Scientist: The starting design is a nanobody against a bacterial glucose-6-phosphate isomerase, with each chain numbered sequentially.

Nanobody: QVQLQESGGGLVQAGGSLTLSCAVSGLTISKYAVGWFRQAPGKEREFVAAISWSDGKTYYTDSVKGRFTISRDNAKNTVFLQMNSLKPEDTAVYYCAAEYDSDGFNAYMQAFMDYWGQGTQVTVSS

Target: MASEPKVTDLQKDGKYQPILEGAPQTCGMRSGRVRLEKGETCGEHSTKSHEETLVFLAGSGQALLGEDRKPYEVGEGKVCYIPPHTLHDIKNTGKTPLVYIFCVAPVQEELEDKQ

Computed backbone of the complex, before any changes:
Amino acid sequence: MASEPKVTDLQKDGKYQPILEGAPQTCGMRSGRVRLEKGETCGEHSTKSHEETLVFLAGSGQALLGEDRKPYEVGEGKVCYIPPHTLHDIKNTGKTPLVYIFCVAPVQEELEDKQ
Amino acid sequence: QVQLQESGGGLVQAGGSLTLSCAVSGLTISKYAVGWFRQAPGKEREFVAAISWSDGKTYYTDSVKGRFTISRDNAKNTVFLQMNSLKPEDTAVYYCAAEYDSDGFNAYMQAFMDYWGQGTQVTVSS
């Protein structure tokens, strides 16, 4: 297995396009393109042992961040950073598709397995 | 090094059966949700089946319910997909994937998988 540089076209259609799938394809980074139709959400979840950045390419919506689900306006031209262990969801509150790329990278954490 | 290795793919007649295996090294699968995904030529990769880590609950996409069964053997660190009553529409590359500490599954779950296998081809002829 060897990681190699690559350039990938973004697909215009479909709900999800994987871009980078993590190890062993990469050293740990994952990335994908998400397309939410009007009223859709990506589903509430935690970043767990990863940190995440979202780059919004089109549309408008809300990021619901943290335990409080505090709403932040997102959409074309916005970048959103989400630290590890942070509950979040992304919702398309606009009239056109909300399109973004996520990138996640693992962070070093104390292992739960014995040494 | 974490590795997920699929096996058991091949050519089978419609109506037949196959068992896919995903042998895992470098992690303990009992702490992970494990899922199977598939990608037919020219189509998006889609969720097929998953088994959650905390309670072993299983999930299936509608088109395979009643025909496919996901299971795990924690002692062998292996997850299986039993595929019965196979149809030509099931032809695809099948991938296993794992996500630490996951209990939920939705349409975007592939975005949260920490590890992926290389895939195994399943071809169902008529």
């Amino acid at each position: 297995m060897a990681s190699e540089p690559k350039v990938t076209d973004l697909q215009k259609d479909g709900k999800y396009q994987p871009i980078l799938e993590g190890a062993p394809q990469t050293c740990g980074m994952r990335s994908g393109r998400v397309r939410l139709e009007k009223g859709e959400t990506c589903g509430e979840h935690s970043t767990k042992s990863h940190e995440e950045t979202l780059v919004f390419l089109a549309g408008s919506g809300q990021a619901l961040l943290g335990e409080d689900r505090k709403p932040y306006e997102v959409g074309e031209g916005k970048v959103c950073y989400i630290p590890p262990h942070t509950l979040h969801d992304i919702k398309n509150t606009g009239k056109t598709p909300l399109v973004y790329i996520f990138c996640v990278a693992p962070v070093q954490e104390e292992l739960e397995d014995k040494q | 090094q974490v590795q997920l290795q699929e096996s058991g793919g091949g050519l089978v007649q419609a109506g037949g059966s196959l068992t896919l295996s995903c042998a895992v090294s470098g992690l303990t699968i009992s702490k992970y949700a494990v899922g199977w995904f598939r990608q037919a030529p020219g189509k998006e990769r889609e969720f097929v089946a998953a088994i959650s880590w905390s309670d072993g609950k299983t999930y299936y996409t509608d088109s395979v319910k009643g025909r496919f069964t996901i299971s795990r053997d924690n002692a062998k660190n292996t997850v299986f997909l039993q595929m019965n009553s196979l149809k030509p529409e099931d032809t695809a590359v099948y991938y296993c994937a794992a996500e630490y500490d996951s209990d939920g599954f939705n349409a975007y779950m592939q975005a949260f998988m920490d590890y992926w296998g290389q895939g195994t081809q399943v071809t169902v002829s008529s």

How does it sit?

Colleague: It has no reliable placement on the target. The structures and binding outcomes we discuss are all computed, not measured. Each candidate is compared with the reference, the best design so far.

Scientist: What about E99Q with D114L, removing two negative charges from the binder's CDR3? Neither residue has an established contact.

Colleague: Predicted binding is weaker, so the reference stays. The candidate has no dependable pose either, leaving no contacts to explain the difference.

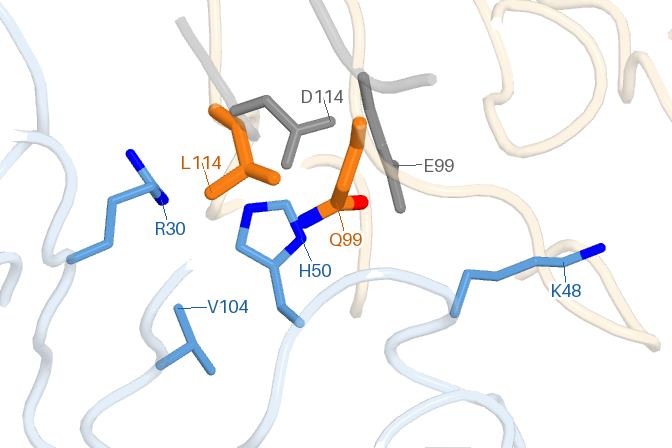
E99Q and D114L near target Arg30, Lys48, His50 and Val104, with old side chains gray, new ones orange and target residues blue. Only one of the repeated predictions is pictured each time, with dashes for its possible hydrogen bonds; a bond that most other predictions lack is treated as absent in the text.

Scientist: And D55G in CDR2 with Y108K in CDR3? Again, neither old residue has a known partner.

Colleague: Predicted binding is stronger, and this becomes the reference. A defined pose appears, with binder Lys108 forming a salt bridge to target Glu52, hydrogen bonding to His45 and lying against His45 and Phe102. Gly55 makes no consistent contact. Lysine's long, positively tipped chain plausibly anchors the loop, though the two mutations aren't separated.

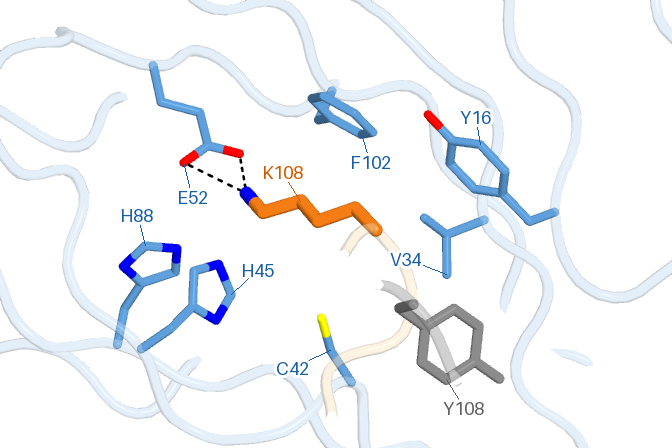
Y108K with target Tyr16, Cys42, His45, Glu52 and Phe102.

Scientist: Binder Asn106 rests against the target loop at Cys42, Gly43 and His45. What does N106Q do?

Colleague: It makes predicted binding much weaker, and the pose becomes uncertain. Glutamine keeps the amide but adds a carbon, so the fit may depend on asparagine's exact reach.

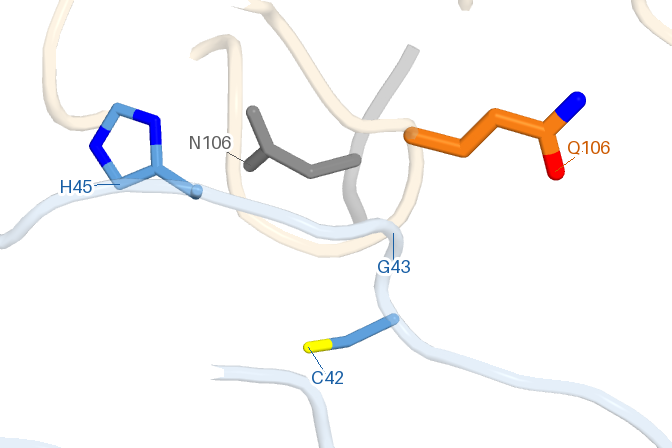
N106Q with target Cys42, Gly43 and His45.

Scientist: Suppose N106I puts a hydrophobic side chain against that same loop?

Colleague: Again predicted binding is far weaker, with no trustworthy pose. Isoleucine lacks the amide and branches near the backbone, which may suit neither the target surface nor CDR3's shape.

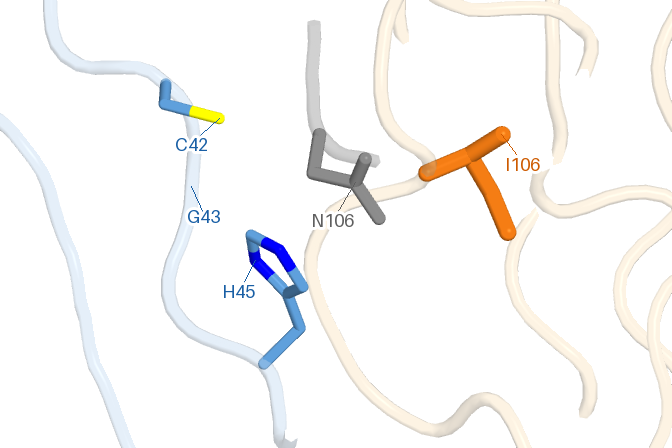
N106I overlaid on the reference pose, with target Cys42, Gly43 and His45.

Scientist: How about K108Y with F112P? Binder Lys108 engages target Glu52, His45 and Phe102, while binder Phe112 touches Phe102 and Val104.

Colleague: The pair gives much weaker predicted binding and no settled placement. Tyrosine cannot form the salt bridge, and proline restricts the backbone, so either could be responsible.

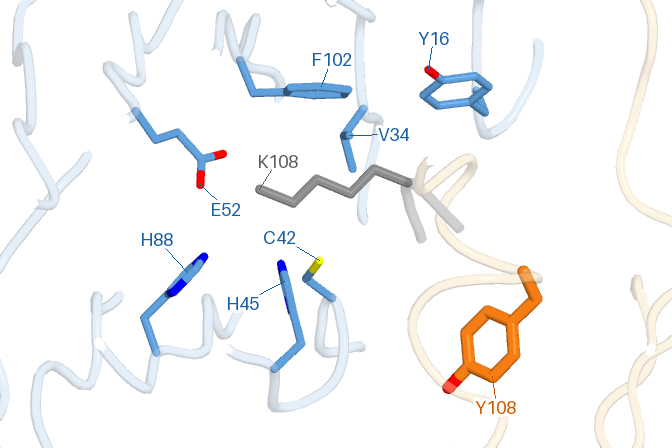
K108Y overlaid on the reference pose, with target His45, Glu52 and Phe102.

Scientist: Binder Ala107 touches target Cys42, and their backbones share a hydrogen bond. What happens with A107V?

Colleague: We get stronger predicted binding, and Val107 is carried forward. It keeps both interactions with Cys42 and also reaches target Lys15, Tyr16 and Val34. Its extra methyl groups probably fill a largely hydrophobic space that alanine leaves open.

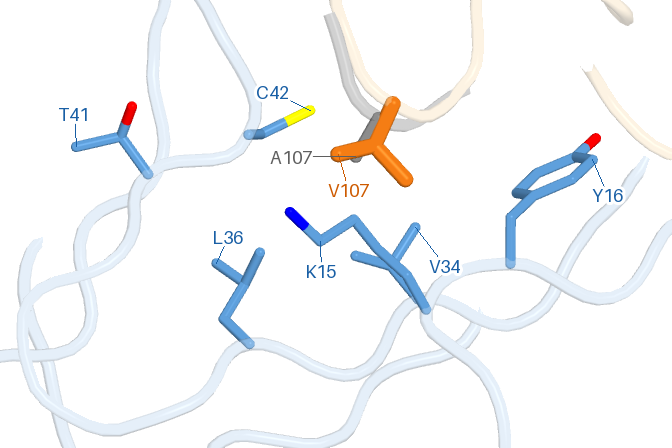
A107V with target Lys15, Tyr16, Val34 and Cys42.

Scientist: In this reference, binder Phe112 lies against target His50 and Val104. And F112M?

Colleague: Predicted binding is essentially unchanged, so the reference keeps phenylalanine. Methionine touches the same residues, and its backbone hydrogen bonds to target Arg30. An aromatic ring seems unnecessary here.

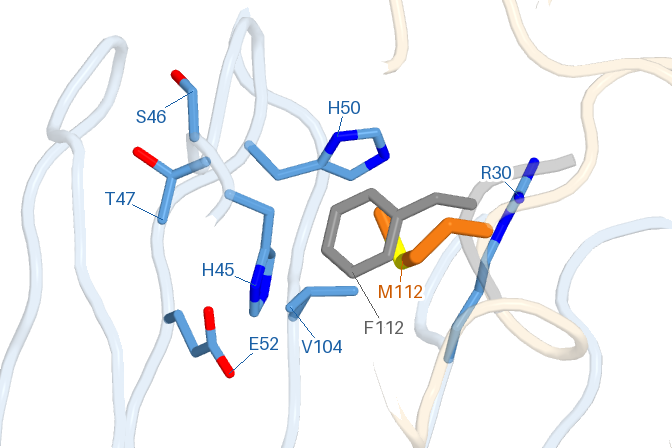
F112M with target Arg30, His50 and Val104.

Scientist: Take N106D with M113E. Binder Asn106 sits on target Cys42, Gly43 and His45, and binder Met113 only grazes Arg30.

Colleague: Predicted binding comes out far weaker, and the pose is no longer reliable. Aspartate has nearly asparagine's shape but brings negative charge near target Glu44, which might be unfavorable. The glutamate at 113 could also contribute.

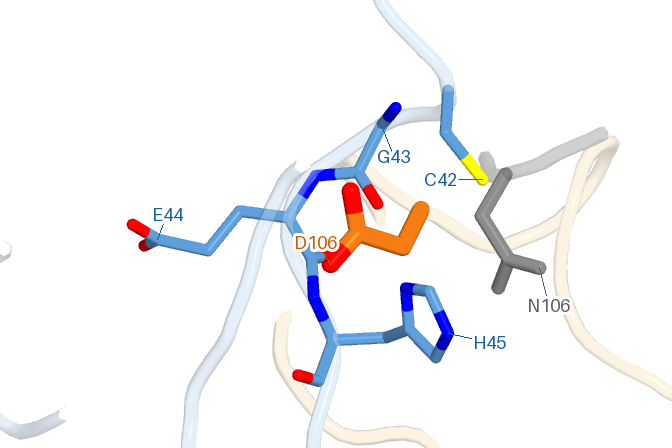
N106D overlaid on the reference pose, with target Cys42, Gly43, Glu44 and His45.

Scientist: What of V107I with A111V? Binder Val107 contacts target Lys15, Tyr16, Val34 and Cys42. Binder Ala111 touches Phe102 and hydrogen bonds through its backbone to Arg30.

Colleague: Together they leave predicted binding much weaker. Ile107 loses Tyr16 while Val111 picks it up, and both backbone hydrogen bonds survive. The binder's framework Glu44 also loses target Pro18. The larger side chains may crowd each other around Tyr16, but these modest contact changes don't fully explain so large a drop.

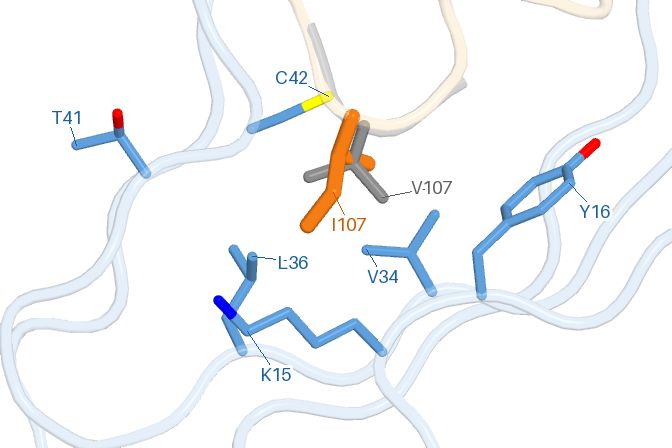
V107I with target Lys15, Tyr16, Val34 and Cys42.

Scientist: Then F105Q with A111F? Binder Phe105 just brushes target Cys42 and Gly43, while Ala111 meets Phe102 and Arg30.

Colleague: The prediction is far weaker binding, without a clear pose. A ring at 111 may be too bulky, or Phe105 may help shape CDR3 despite its light contact. This candidate cannot tell us which.

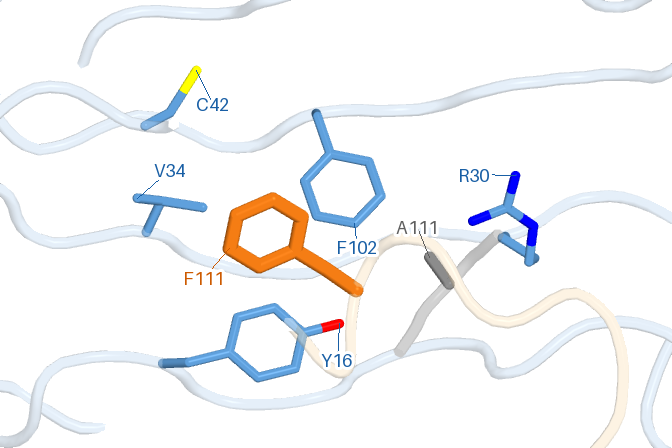
A111F with target Tyr16, Arg30, Val34 and Phe102.

Scientist: Consider Y100E with F112L. Binder Tyr100 hydrogen bonds through its backbone to target Lys48, and Phe112 lies on His50 and Val104.

Colleague: Predicted binding is stronger, making this the reference. Glu100 keeps the backbone bond, Leu112 rests on target His45 instead, and the binder's framework Arg45 gains a salt bridge with target Glu21. Leucine may let the nanobody seat better, and negative charge near Lys48 may help, but neither mutation can be credited alone.

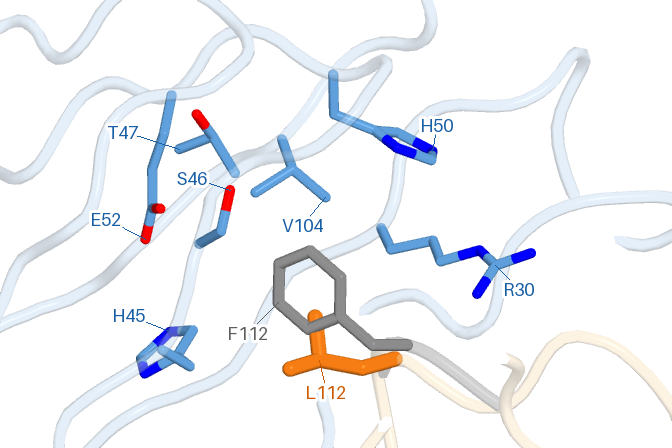
F112L with target His45, His50 and Val104.

Scientist: What about V107M with A111W? Binder Val107 sits among target Lys15, Tyr16, Val34 and Cys42, and Ala111 by Phe102 and Arg30.

Colleague: Predicted binding is much weaker, and the pose shifts. Trp111 keeps alanine's partners and takes over valine's, even hydrogen bonding to the Cys42 backbone, while Met107 has no lasting contact.

Binder Asn106 leaves Cys42 and Gly43 to binder Met109 and bonds to the backbone of target Glu44. The framework contact with Pro18 goes too. Tryptophan appears to win its contacts by displacing a loop that already fits.

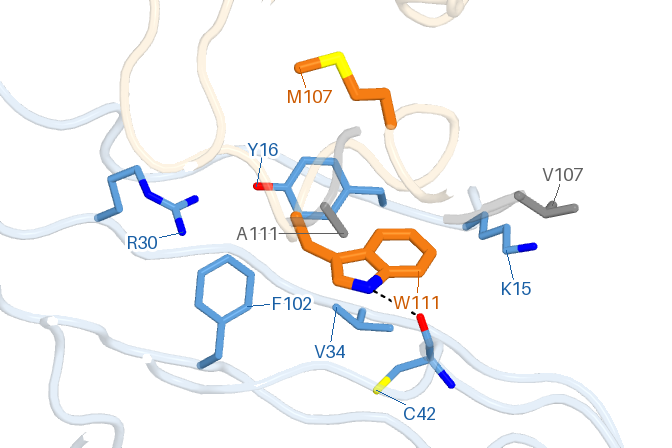
V107M and A111W, with the old binder overlaid on the new pose, beside target Lys15, Tyr16, Val34, Cys42 and Phe102.

Scientist: Binder Gln110 leans on target Tyr16. How does Q110Y fare?

Colleague: It yields far weaker predicted binding. Tyrosine keeps Tyr16 and both touches and hydrogen bonds to target Glu21, but binder Arg45 loses its salt bridge with that glutamate. Binder Asp114 gains one with target Lys48, evidently without compensating. The tyrosine may be competing with the framework for Glu21.

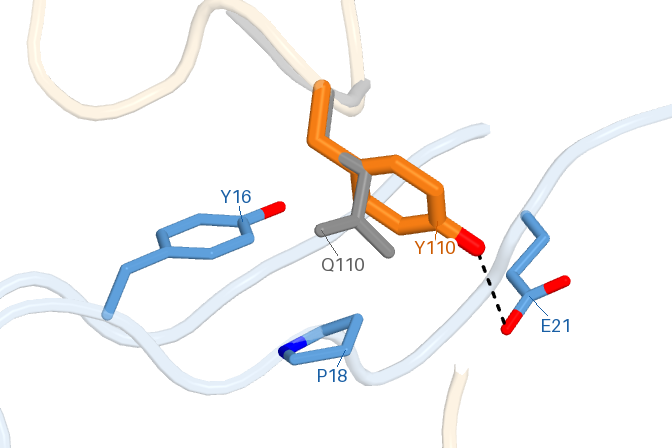
Q110Y with target Tyr16, Pro18 and Glu21.

Scientist: And N106T, a small polar side chain where binder Asn106 meets target Cys42, Gly43 and His45?

Colleague: Predicted binding is much weaker here too, with the placement uncertain. Being small and polar seems insufficient. Since glutamine and isoleucine also do poorly, asparagine's particular geometry probably matters.

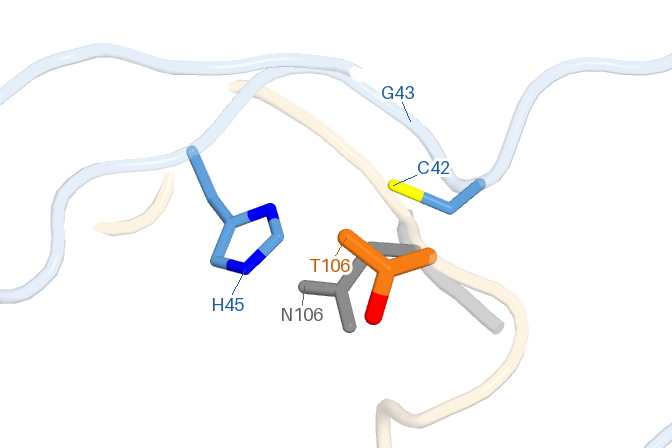
N106T with target Cys42, Gly43 and His45.

Scientist: What does N106E with K108M give? Binder Asn106 lies along that same loop, while Lys108 touches target Tyr16, Cys42, His45 and Phe102, bonding to His45 and Glu52.

Colleague: Far weaker predicted binding, and no dependable pose. Methionine offers a similar chain without the charge that pairs with Glu52. Still, every candidate replacing Asn106 loses its pose, so the glutamate alone might account for this.

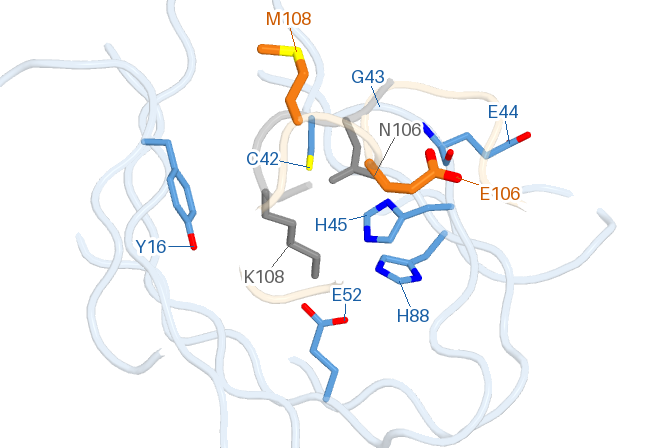
N106E and K108M overlaid on the reference pose, with target Cys42, Gly43, Glu44, His45 and Glu52.

Scientist: Which design comes out best overall?

Colleague: The one carrying D55G, Y100E, A107V, Y108K and F112L. Its interface is confidently modelled, and predicted binding is far stronger than at the start.

Its sequence is: QVQLQESGGGLVQAGGSLTLSCAVSGLTISKYAVGWFRQAPGKEREFVAAISWSGGKTYYTDSVKGRFTISRDNAKNTVFLQMNSLKPEDTAVYYCAAEEDSDGFNVKMQALMDYWGQGTQVTVSS

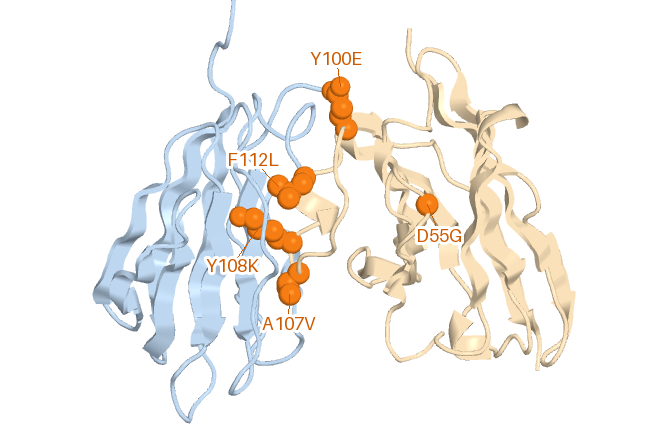
The final complex, with the target pale blue, the binder pale orange and side chains that differ from the start as orange spheres.

Scientist: So what does this target want from a binder?

Colleague: The predictions favor a closely fitted CDR3. At its center are asparagine at 106 against target Cys42, Gly43 and His45, a compact valine at 107 beside Tyr16 and Val34, and a long, positive lysine at 108 reaching Glu52. They also favor glutamine at 110 on Tyr16 and a small alanine at 111 on Phe102. Position 112 accepts several hydrophobic side chains, with leucine in the best design.

Around that center, the backbones of binder Ala111 and Met113 bond to target Arg30. Binder Glu99 forms a salt bridge with target Lys48, which also bonds to the Glu100 backbone. From the framework, Glu44 meets target Pro18 and Arg45 pairs with Glu21.

The predictions argue against replacing Asn106 or putting tyrosine at 110. Less certainly, since those mutations come in pairs, they argue against removing the charge at 108, proline at 112, and extra bulk at 107 and 111. Added contacts appear to help when they fill free space and leave existing partners in place.